# Mutating a minibinder against gluconokinase

The target is gluconokinase from Gammaproteobacteria.

Target sequence: MGKLSIVIMGVTGCGKTTIGKHLAQALSLPFYDADDFHPAANKVKMSRGEPLTDKDRAGWLRTLRALIEANEAEGTSIILACSALKKDYRKTLTVGVSPLFVFLEVSREAAKARLKERSNHYMPVSLVDSQFEVLEKPLEAISINAELPLDEVNRITLDLVKTLLRGT

Starting binder sequence: NRSRDQRRFTRYINRALEMVQEGDRSVSPREVFRLLYKMVPREEFIELLRFFGFSDDEIEEILEELESQ

The two are predicted to dock like this:
């Protein structure tokens, strides 16, 4: 039952952290937020508003992949919240491991609306547009309609993942 | 190949989810499996269940329930 790790992915405002934490708690699995694993240099760039390069992300993605691998080697599934917007990022995450990607799908309009409700000072709406321009729709992911009420997204995601993890 | 099988099986699951969501706000694994059973050949449905690690006994129970309807 502990061999299949879950990557909760999607754009900012889709609910990755909230859904991922709920899922991890309900399944008694470790939860990790990919943003916590950026090296200090990346965190400095992000605090200045500087975009990360592919080189900046490569080390970070390899660290996340290694996290999945290390836990699976100990017989433990994990829940990882990671935007994983580009196909190449998802490829890096799957070298030598095969996590299940769960895509929390929202419209551009819904993502913008959710960001406005949270805070206008720290997360500009234009960030949403840039993420949708980068997003390469993940054909390998189970796509969940994340425009539904949060409690319903929680229930659907948990029920599906719990069922699919049952055999591993 | 596990990656190729994962893409194939998640595509089936996504199609079933789309069908449940059309005009229906309530999604459940039971409804998803019911649609998958109708949508894909029986052998591929069994392969999907095996891919996600269901035992032969569990698969038999699932099939018995779906086929008794």

Every structure here is a computed model, and every binding outcome is a prediction rather than a measurement.

## Design 1: Asn14 to Asp

Asn14, on the binder's first helix, hydrogen-bonds to the backbone of the target's Ala141 and Ser143 and rests against Ile142. Changing it to Asp is predicted to weaken binding sharply, and the starting design remains the current lead. The model finds no reliable placement for the variant. Asp has the shape of Asn but cannot donate a hydrogen bond, so it probably presents a negative charge where the target's backbone needs a donor.

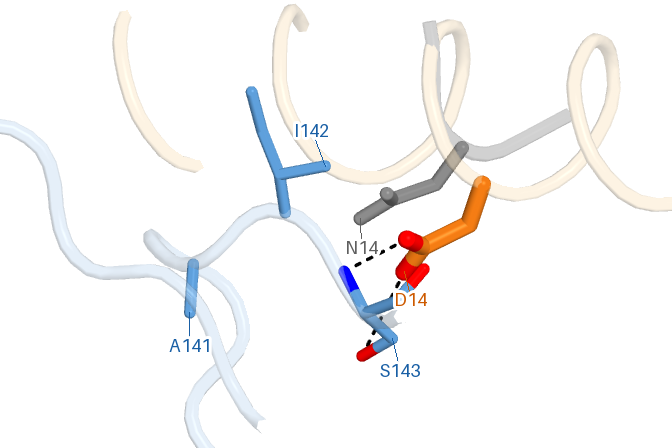
Asn14 to Asp beside the target's Ala141, Ile142 and Ser143, with the old side chain gray, the new one orange and target residues blue. Dashes in these pictures mark polar contacts in a single prediction; the text counts only contacts that most of the models share.

## Design 2: Thr10 to Trp, Asn14 to Ala

Binder Thr10 sits a turn before Asn14, against the target's Glu140, Ala141 and Ile142. With Thr10 to Trp and Asn14 to Ala, the design ranks far lower. Its position on the target becomes uncertain. Trp may be too bulky and Ala gives up the side-chain hydrogen bonds, so either could be responsible.

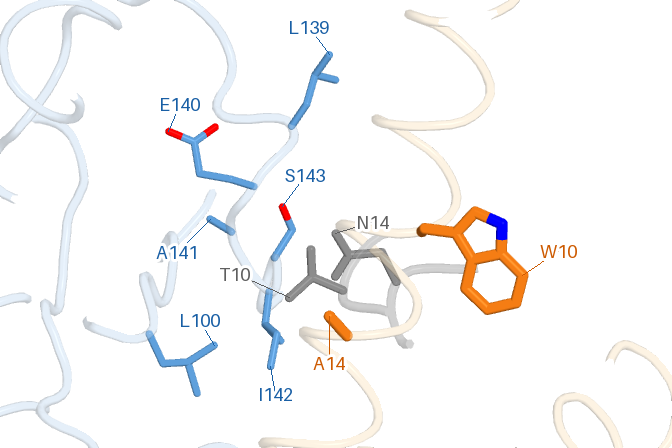
Thr10 to Trp and Asn14 to Ala, laid onto the earlier pose, with the target's Leu100 and Leu139 through Ser143.

## Design 3: Gln6 to Arg, Pro29 to Ala

Gln6, on the first helix, grazes the target around Pro99 and Leu100, while Pro29, on the second, meets its Asp159 and Thr163. Gln6 to Arg with Pro29 to Ala leaves predicted binding about the same, and neither is kept. Arg6 makes only glancing contacts. Ala29 adds contact with the target's Leu160 and a backbone hydrogen bond to Asp159, though the pairing hides what each mutation contributes.

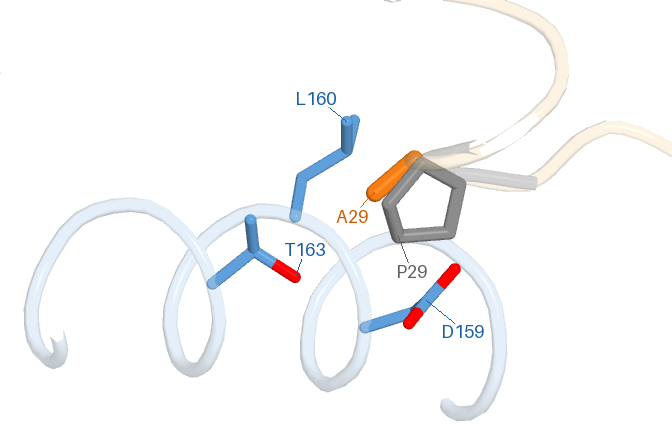
Pro29 to Ala beside the target's Asp159, Leu160 and Thr163.

## Design 4: Gln21 to Leu

Gln21, late in the binder's first helix, brushes the target's Asn145. With Leu here, the design is less likely to bind, by the model. Leu21 only skims the target's Asn145 and Leu148, so it may give up a polar group without burying much in return.

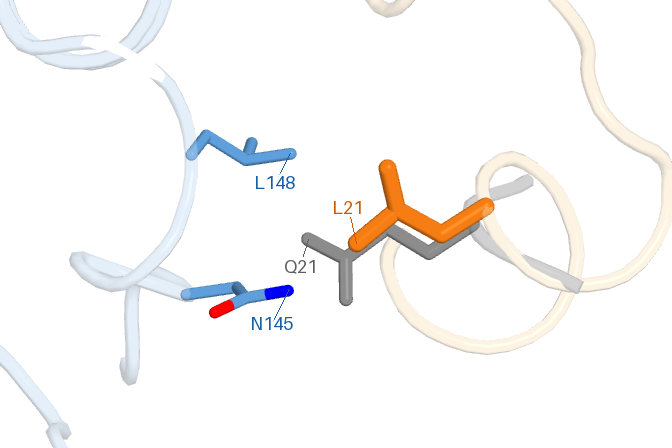
Gln21 to Leu near the target's Asn145 and Leu148.

## Design 5: Pro29 to Leu

Binder Pro29 lies against the target helix carrying Asp159 and Thr163. Pro29 to Leu is predicted to diminish binding greatly. No dependable complex emerges, plausibly because the two helices approach too closely to admit a leucine.

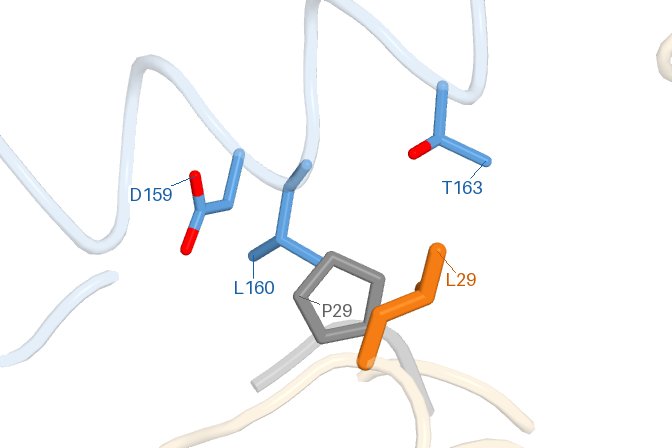
Pro29 to Leu with the target's Asp159, Leu160 and Thr163.

## Design 6: Arg25 to Trp, Glu58 to Gln

Arg25, in a binder loop, has no lasting target contact, whereas Glu58, on the fourth helix, forms a salt bridge with the target's Arg166. Arg25 to Trp with Glu58 to Gln ranks lower. Trp25 finds no partner, and Gln58 only grazes the target's Arg166 and Gly167. The lost charge pair is the likelier cause, although an effect of Trp25 cannot be excluded.

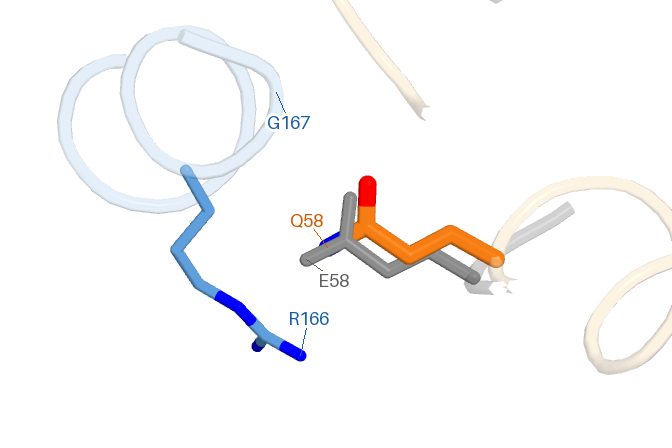
Glu58 to Gln near the target's Arg166 and Gly167.

## Design 7: Phe52 to Met

Phe52, on the binder's third helix, leans on the target's Leu164. Replacing it with Met makes the design much less likely to bind, by the model. The variant cannot be placed with confidence. Met is also hydrophobic, but a flexible chain may cover this leucine less well than a broad, rigid ring.

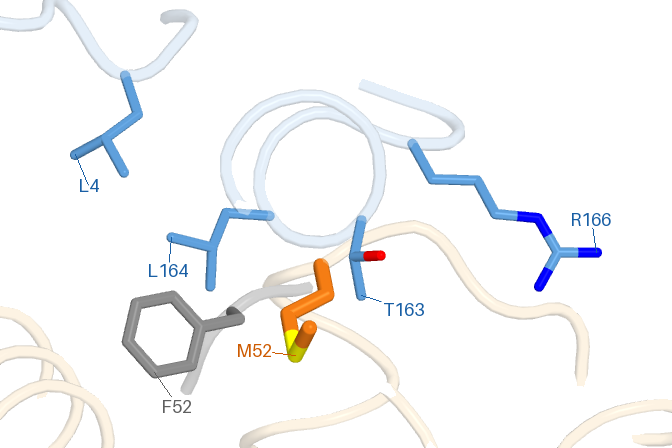
Phe52 to Met among the target's Leu4, Thr163, Leu164 and Arg166.

## Design 8: Arg2 to Lys, Gln21 to Asp

Toward opposite ends of the binder's first helix, Arg2 contacts the target's Ser98 and Gln21 brushes Asn145. Arg2 to Lys and Gln21 to Asp together are predicted to weaken binding severely. The model settles on no convincing arrangement. Lys keeps the charge but lacks the guanidinium group, and Asp is shorter than Gln and acidic, so either might be at fault.

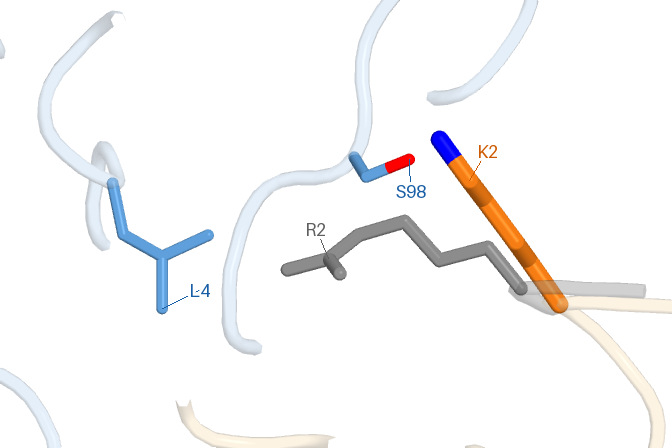
Arg2 to Lys near the target's Leu4 and Ser98.

## Design 9: Thr10 to Val, Glu65 to Arg

Binder Thr10 rests on the target's Glu140, Ala141 and Ile142, while Glu65, on the fourth helix, makes no persistent contact. Thr10 to Val with Glu65 to Arg is predicted to strengthen binding, and this becomes the current lead. Val10 keeps the same neighbors, and Arg65 stays clear of the interface. Trading a hydroxyl for a methyl may suit the nonpolar Ala141 and Ile142, but the charge reversal at binder position 65 could also contribute.

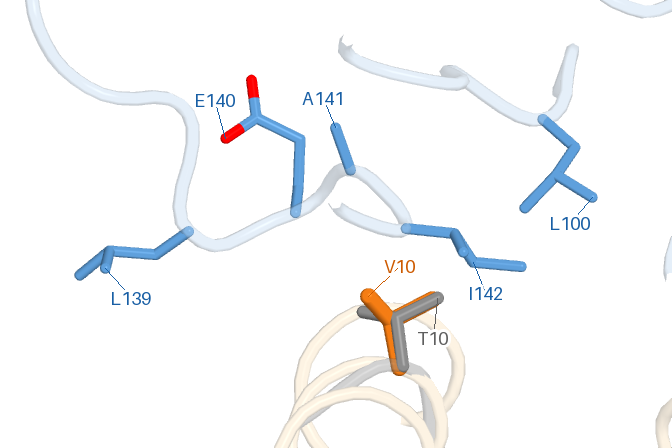
Thr10 to Val with the target's Leu100 and Leu139 through Ile142.

## Design 10: Gln21 to Glu, Phe33 to Leu

Binder Gln21 lightly touches the target's Asn145, and Phe33, on the second helix, covers its Thr163. The combination of Gln21 to Glu and Phe33 to Leu ranks below the current lead. Glu21 remains peripheral, Leu33 scarcely reaches Thr163, and binder Pro29 loses contact with the target's Leu160. Looser packing of the second helix may outweigh small gains elsewhere, though the new charge could matter too.

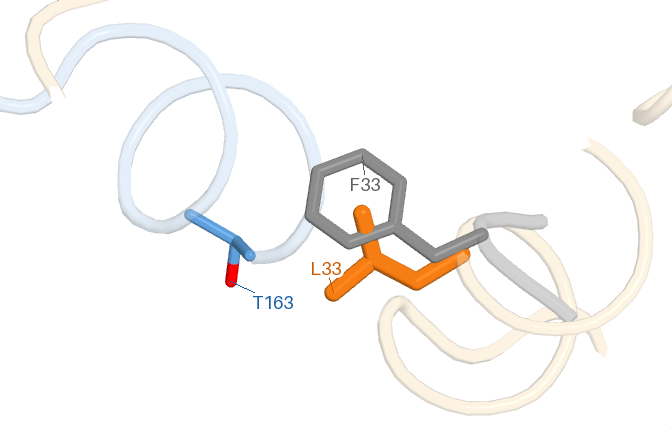
Phe33 to Leu beside the target's Thr163.

## Design 11: Asn14 to Tyr

In the current lead, binder Asn14 still hydrogen-bonds to the backbone of the target's Ala141 and Ser143. Asn14 to Tyr is predicted to diminish binding drastically. The model yields no trustworthy pose. Asp, Ala (in a pair) and Tyr have all fared badly, suggesting that this site needs both the small size and the hydrogen-bonding pattern of the amide.

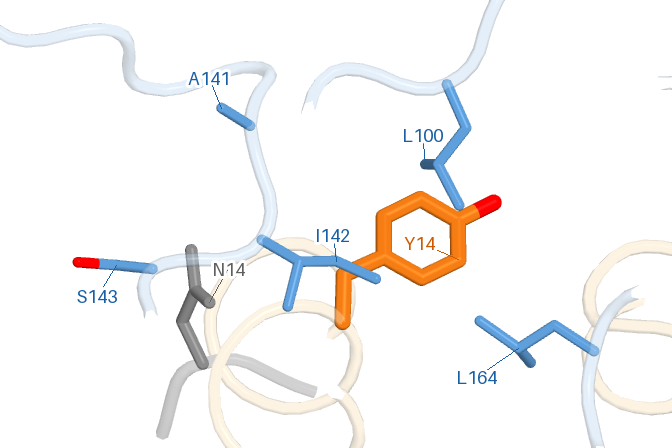
Asn14 to Tyr, laid onto the earlier pose, with the target's Leu100, Ala141, Ile142, Ser143 and Leu164.

## Design 12: Ile13 to Val, Phe52 to Met

Ile13, on the binder's first helix, contacts the target's Ile142, and Phe52 contacts its Leu164. With Ile13 to Val and Phe52 to Met, the design is less likely to bind, by the model. Both new residues reach Leu164, and Met52 makes a backbone hydrogen bond with the target's Arg166. However, binder Arg7, Pro29 and Phe54 lose contacts, perhaps because the binder shifts around the smaller side chains. The contacts do not explain why Met52 is less disruptive here than in design 7.

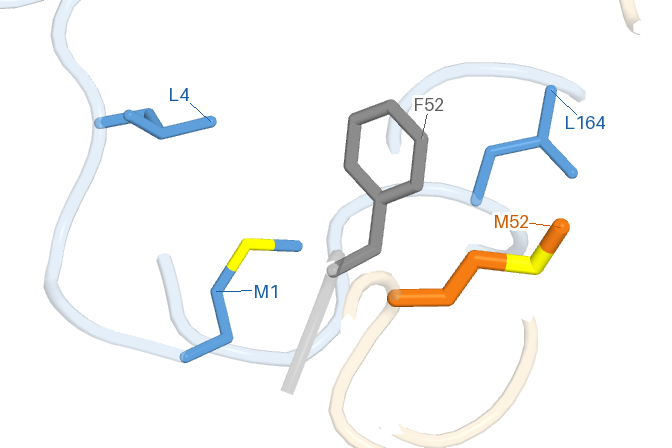
Phe52 to Met with the target's Met1, Leu4 and Leu164.

## Design 13: Ile13 to Met

Binder Ile13 makes a hydrophobic contact with the target's Ile142. Ile13 to Met ranks far lower, with no well-defined docking. Since Val13 at least preserved a pose, the site may prefer a compact, branched side chain to a long, flexible one.

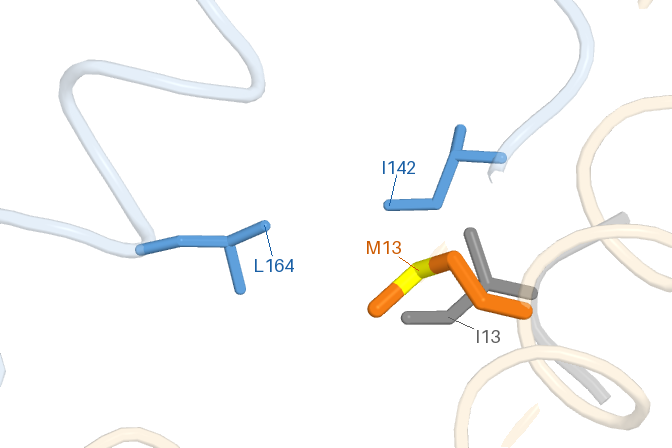
Ile13 to Met near the target's Ile142 and Leu164.

## Design 14: Pro29 to Ala

In the current lead, binder Pro29 touches the target's Asp159, Leu160 and Thr163. Pro29 to Ala, this time alone, is predicted to boost binding and is carried forward. Ala29 keeps those contacts and adds a backbone hydrogen bond to Asp159, while binder Arg2 gains one to the target's Ser98. Unlike proline, alanine has a backbone NH to donate, which likely explains the gain. In design 3, Arg6 or the different background may have masked it.

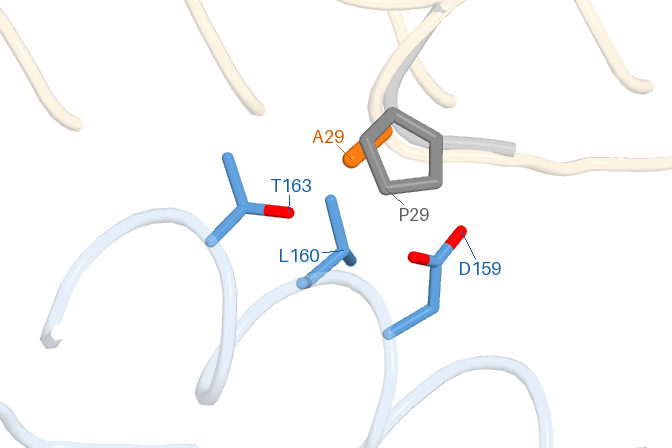
Pro29 to Ala against the target's Asp159, Leu160 and Thr163.

## Design 15: Ala29 to Val, Phe54 to Thr

Binder Ala29 hydrogen-bonds to the target's Asp159, and Phe54, in the loop after the third helix, lies against its Gly167. Ala29 to Val with Phe54 to Thr is predicted to weaken binding. Val29 reaches the target's Ile156 but loses the hydrogen bond and the Thr163 contact. Thr54 bonds to the backbone of the target's Leu164 and leaves Gly167. Crowding at position 29 would fit the earlier Leu result, but removing the ring at 54 may also cost something.

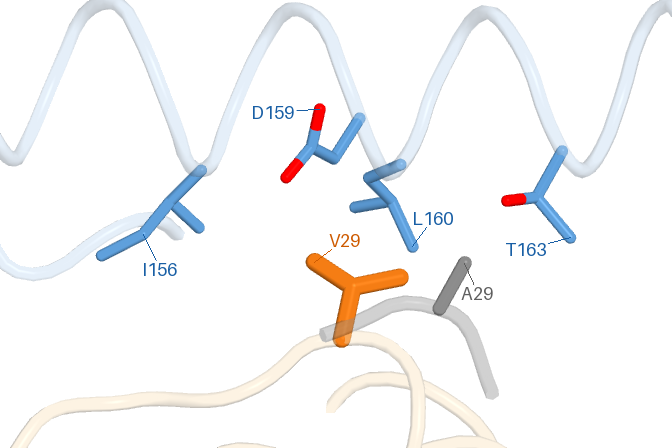
Ala29 to Val with the target's Ile156, Asp159, Leu160 and Thr163.

## Design 16: Gln6 to Leu

Binder Gln6 now hydrogen-bonds to the backbone of the target's Pro99. Gln6 to Leu ranks higher and becomes the current lead. Leu6 settles against the target's Ser98, binder Arg2 moves from Ser98 to Gly2 and the Lys3 backbone, and binder Ile13 reaches Leu164. Binder Asn14 loses its bond to the target's Ala141 but keeps the one to Ser143. A nonpolar side chain may seat this end of the helix well enough to repay the lost hydrogen bonds.

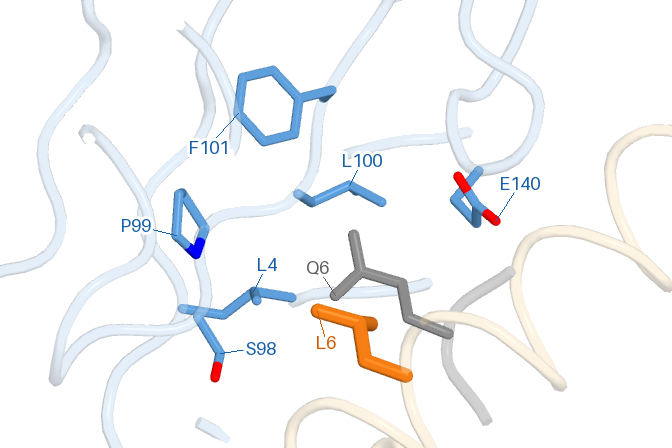
Gln6 to Leu among the target's Leu4, Ser98 through Phe101, and Glu140.

## Design 17: Ser26 to Lys

Ser26, in the loop between the binder's first two helices, hydrogen-bonds to the target's Arg155. Predicted binding is essentially unchanged by Ser26 to Lys, which is not kept. Lys26 lies along Arg155, bringing like charges close, and the added contact may offset the repulsion and the lost bond.

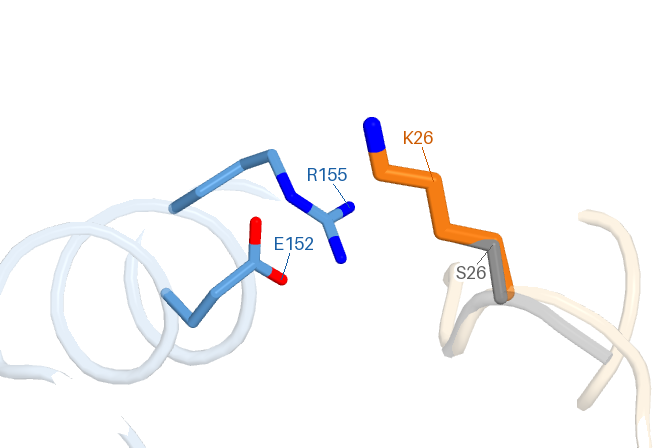
Ser26 to Lys near the target's Glu152 and Arg155.

## Design 18: Arg2 to Leu

Binder Arg2 touches the target's Gly2 and hydrogen-bonds to the backbone of Lys3. With Arg2 to Leu, the design is far less likely to bind, by the model. Leu2 makes no lasting contact, binder Leu6 leaves the target's Ser98, and binder Gln21 loses the backbone bonds it now makes to Ser143 and Asn145. Together with the paired Lys result, this suggests that arginine's reach and guanidinium group help anchor the first helix.

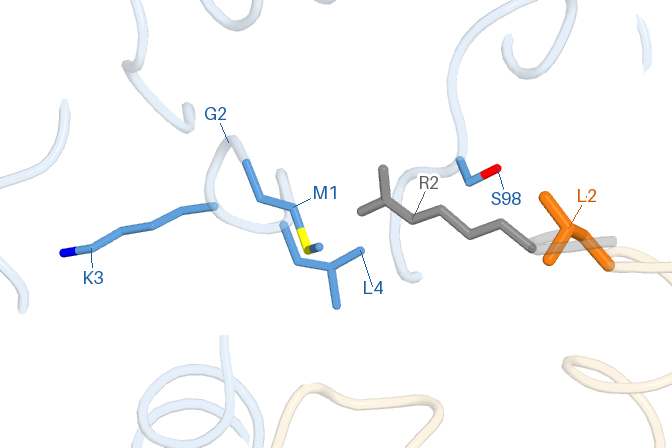
Arg2 to Leu beside the target's Met1 through Leu4 and Ser98.

## Design 19: Arg7 to Ser, Val27 to Ile

Binder Arg7 rests on the target's Glu140, while Val27, in the first loop, contacts its Ile156 and makes a backbone hydrogen bond to Arg155. Arg7 to Ser with Val27 to Ile ranks level with the current lead, so neither is kept. Ser7 hardly reaches Glu140, and Ile27 preserves the valine's interactions. Both positions seem tolerant, unless opposing effects cancel.

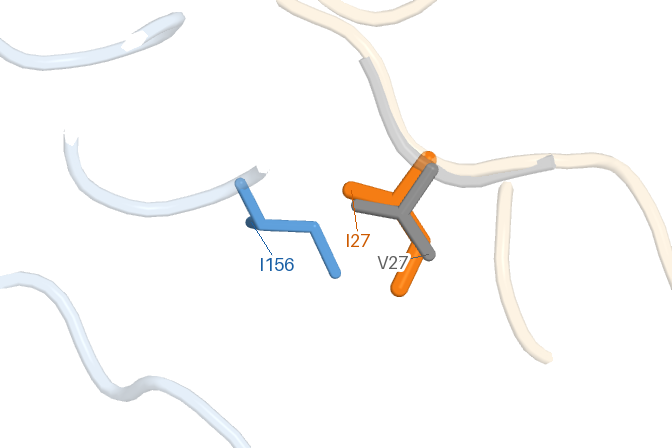
Val27 to Ile beside the target's Ile156.

## The final design and what the target favors

Design 16 is the best overall, carrying Gln6 to Leu, Thr10 to Val, Pro29 to Ala and Glu65 to Arg. It ranks far above the starting design, and its interface is modeled with confidence.

Final binder sequence: NRSRDLRRFVRYINRALEMVQEGDRSVSAREVFRLLYKMVPREEFIELLRFFGFSDDEIEEILERLESQ

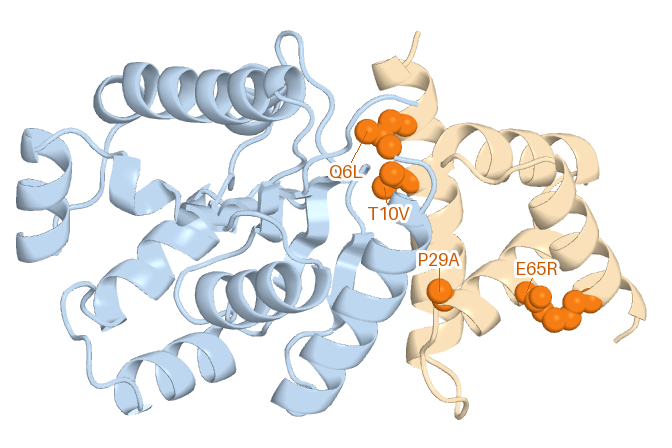
The final complex, with the target pale blue, the binder pale orange and the side chains that differ from the start as orange spheres.

The predictions favor a first helix that lays compact nonpolar residues along the target: Leu6 at Ser98, Val10 and Ile13 at Ile142, and Leu17 at Leu160. The benefit of Val10 is seen only together with Arg65, and Leu17 is never varied. Polar groups on this helix read the target's backbone, with Arg2 at Lys3, Asn14 at Ser143, and Gln21 at Ser143 and Asn145. Every design that replaces one of these ranks lower.

Against the target's C-terminal helix, the model prefers a small residue with a free backbone NH at binder position 29, facing Asp159. It also favors keeping the binder's aromatic rings, with Phe33 on Thr163, Phe52 on Leu4 and Leu164, and Phe54 near Arg166, which pairs with the acidic Glu58. Of these binder residues, only Phe52 is tested alone.

Binder positions 7, 26 and 27 appear more forgiving. The predictions argue against extra bulk at 29 and probably 10, methionine at 13 or 52, and giving up Arg2 or the amides at 14 and 21.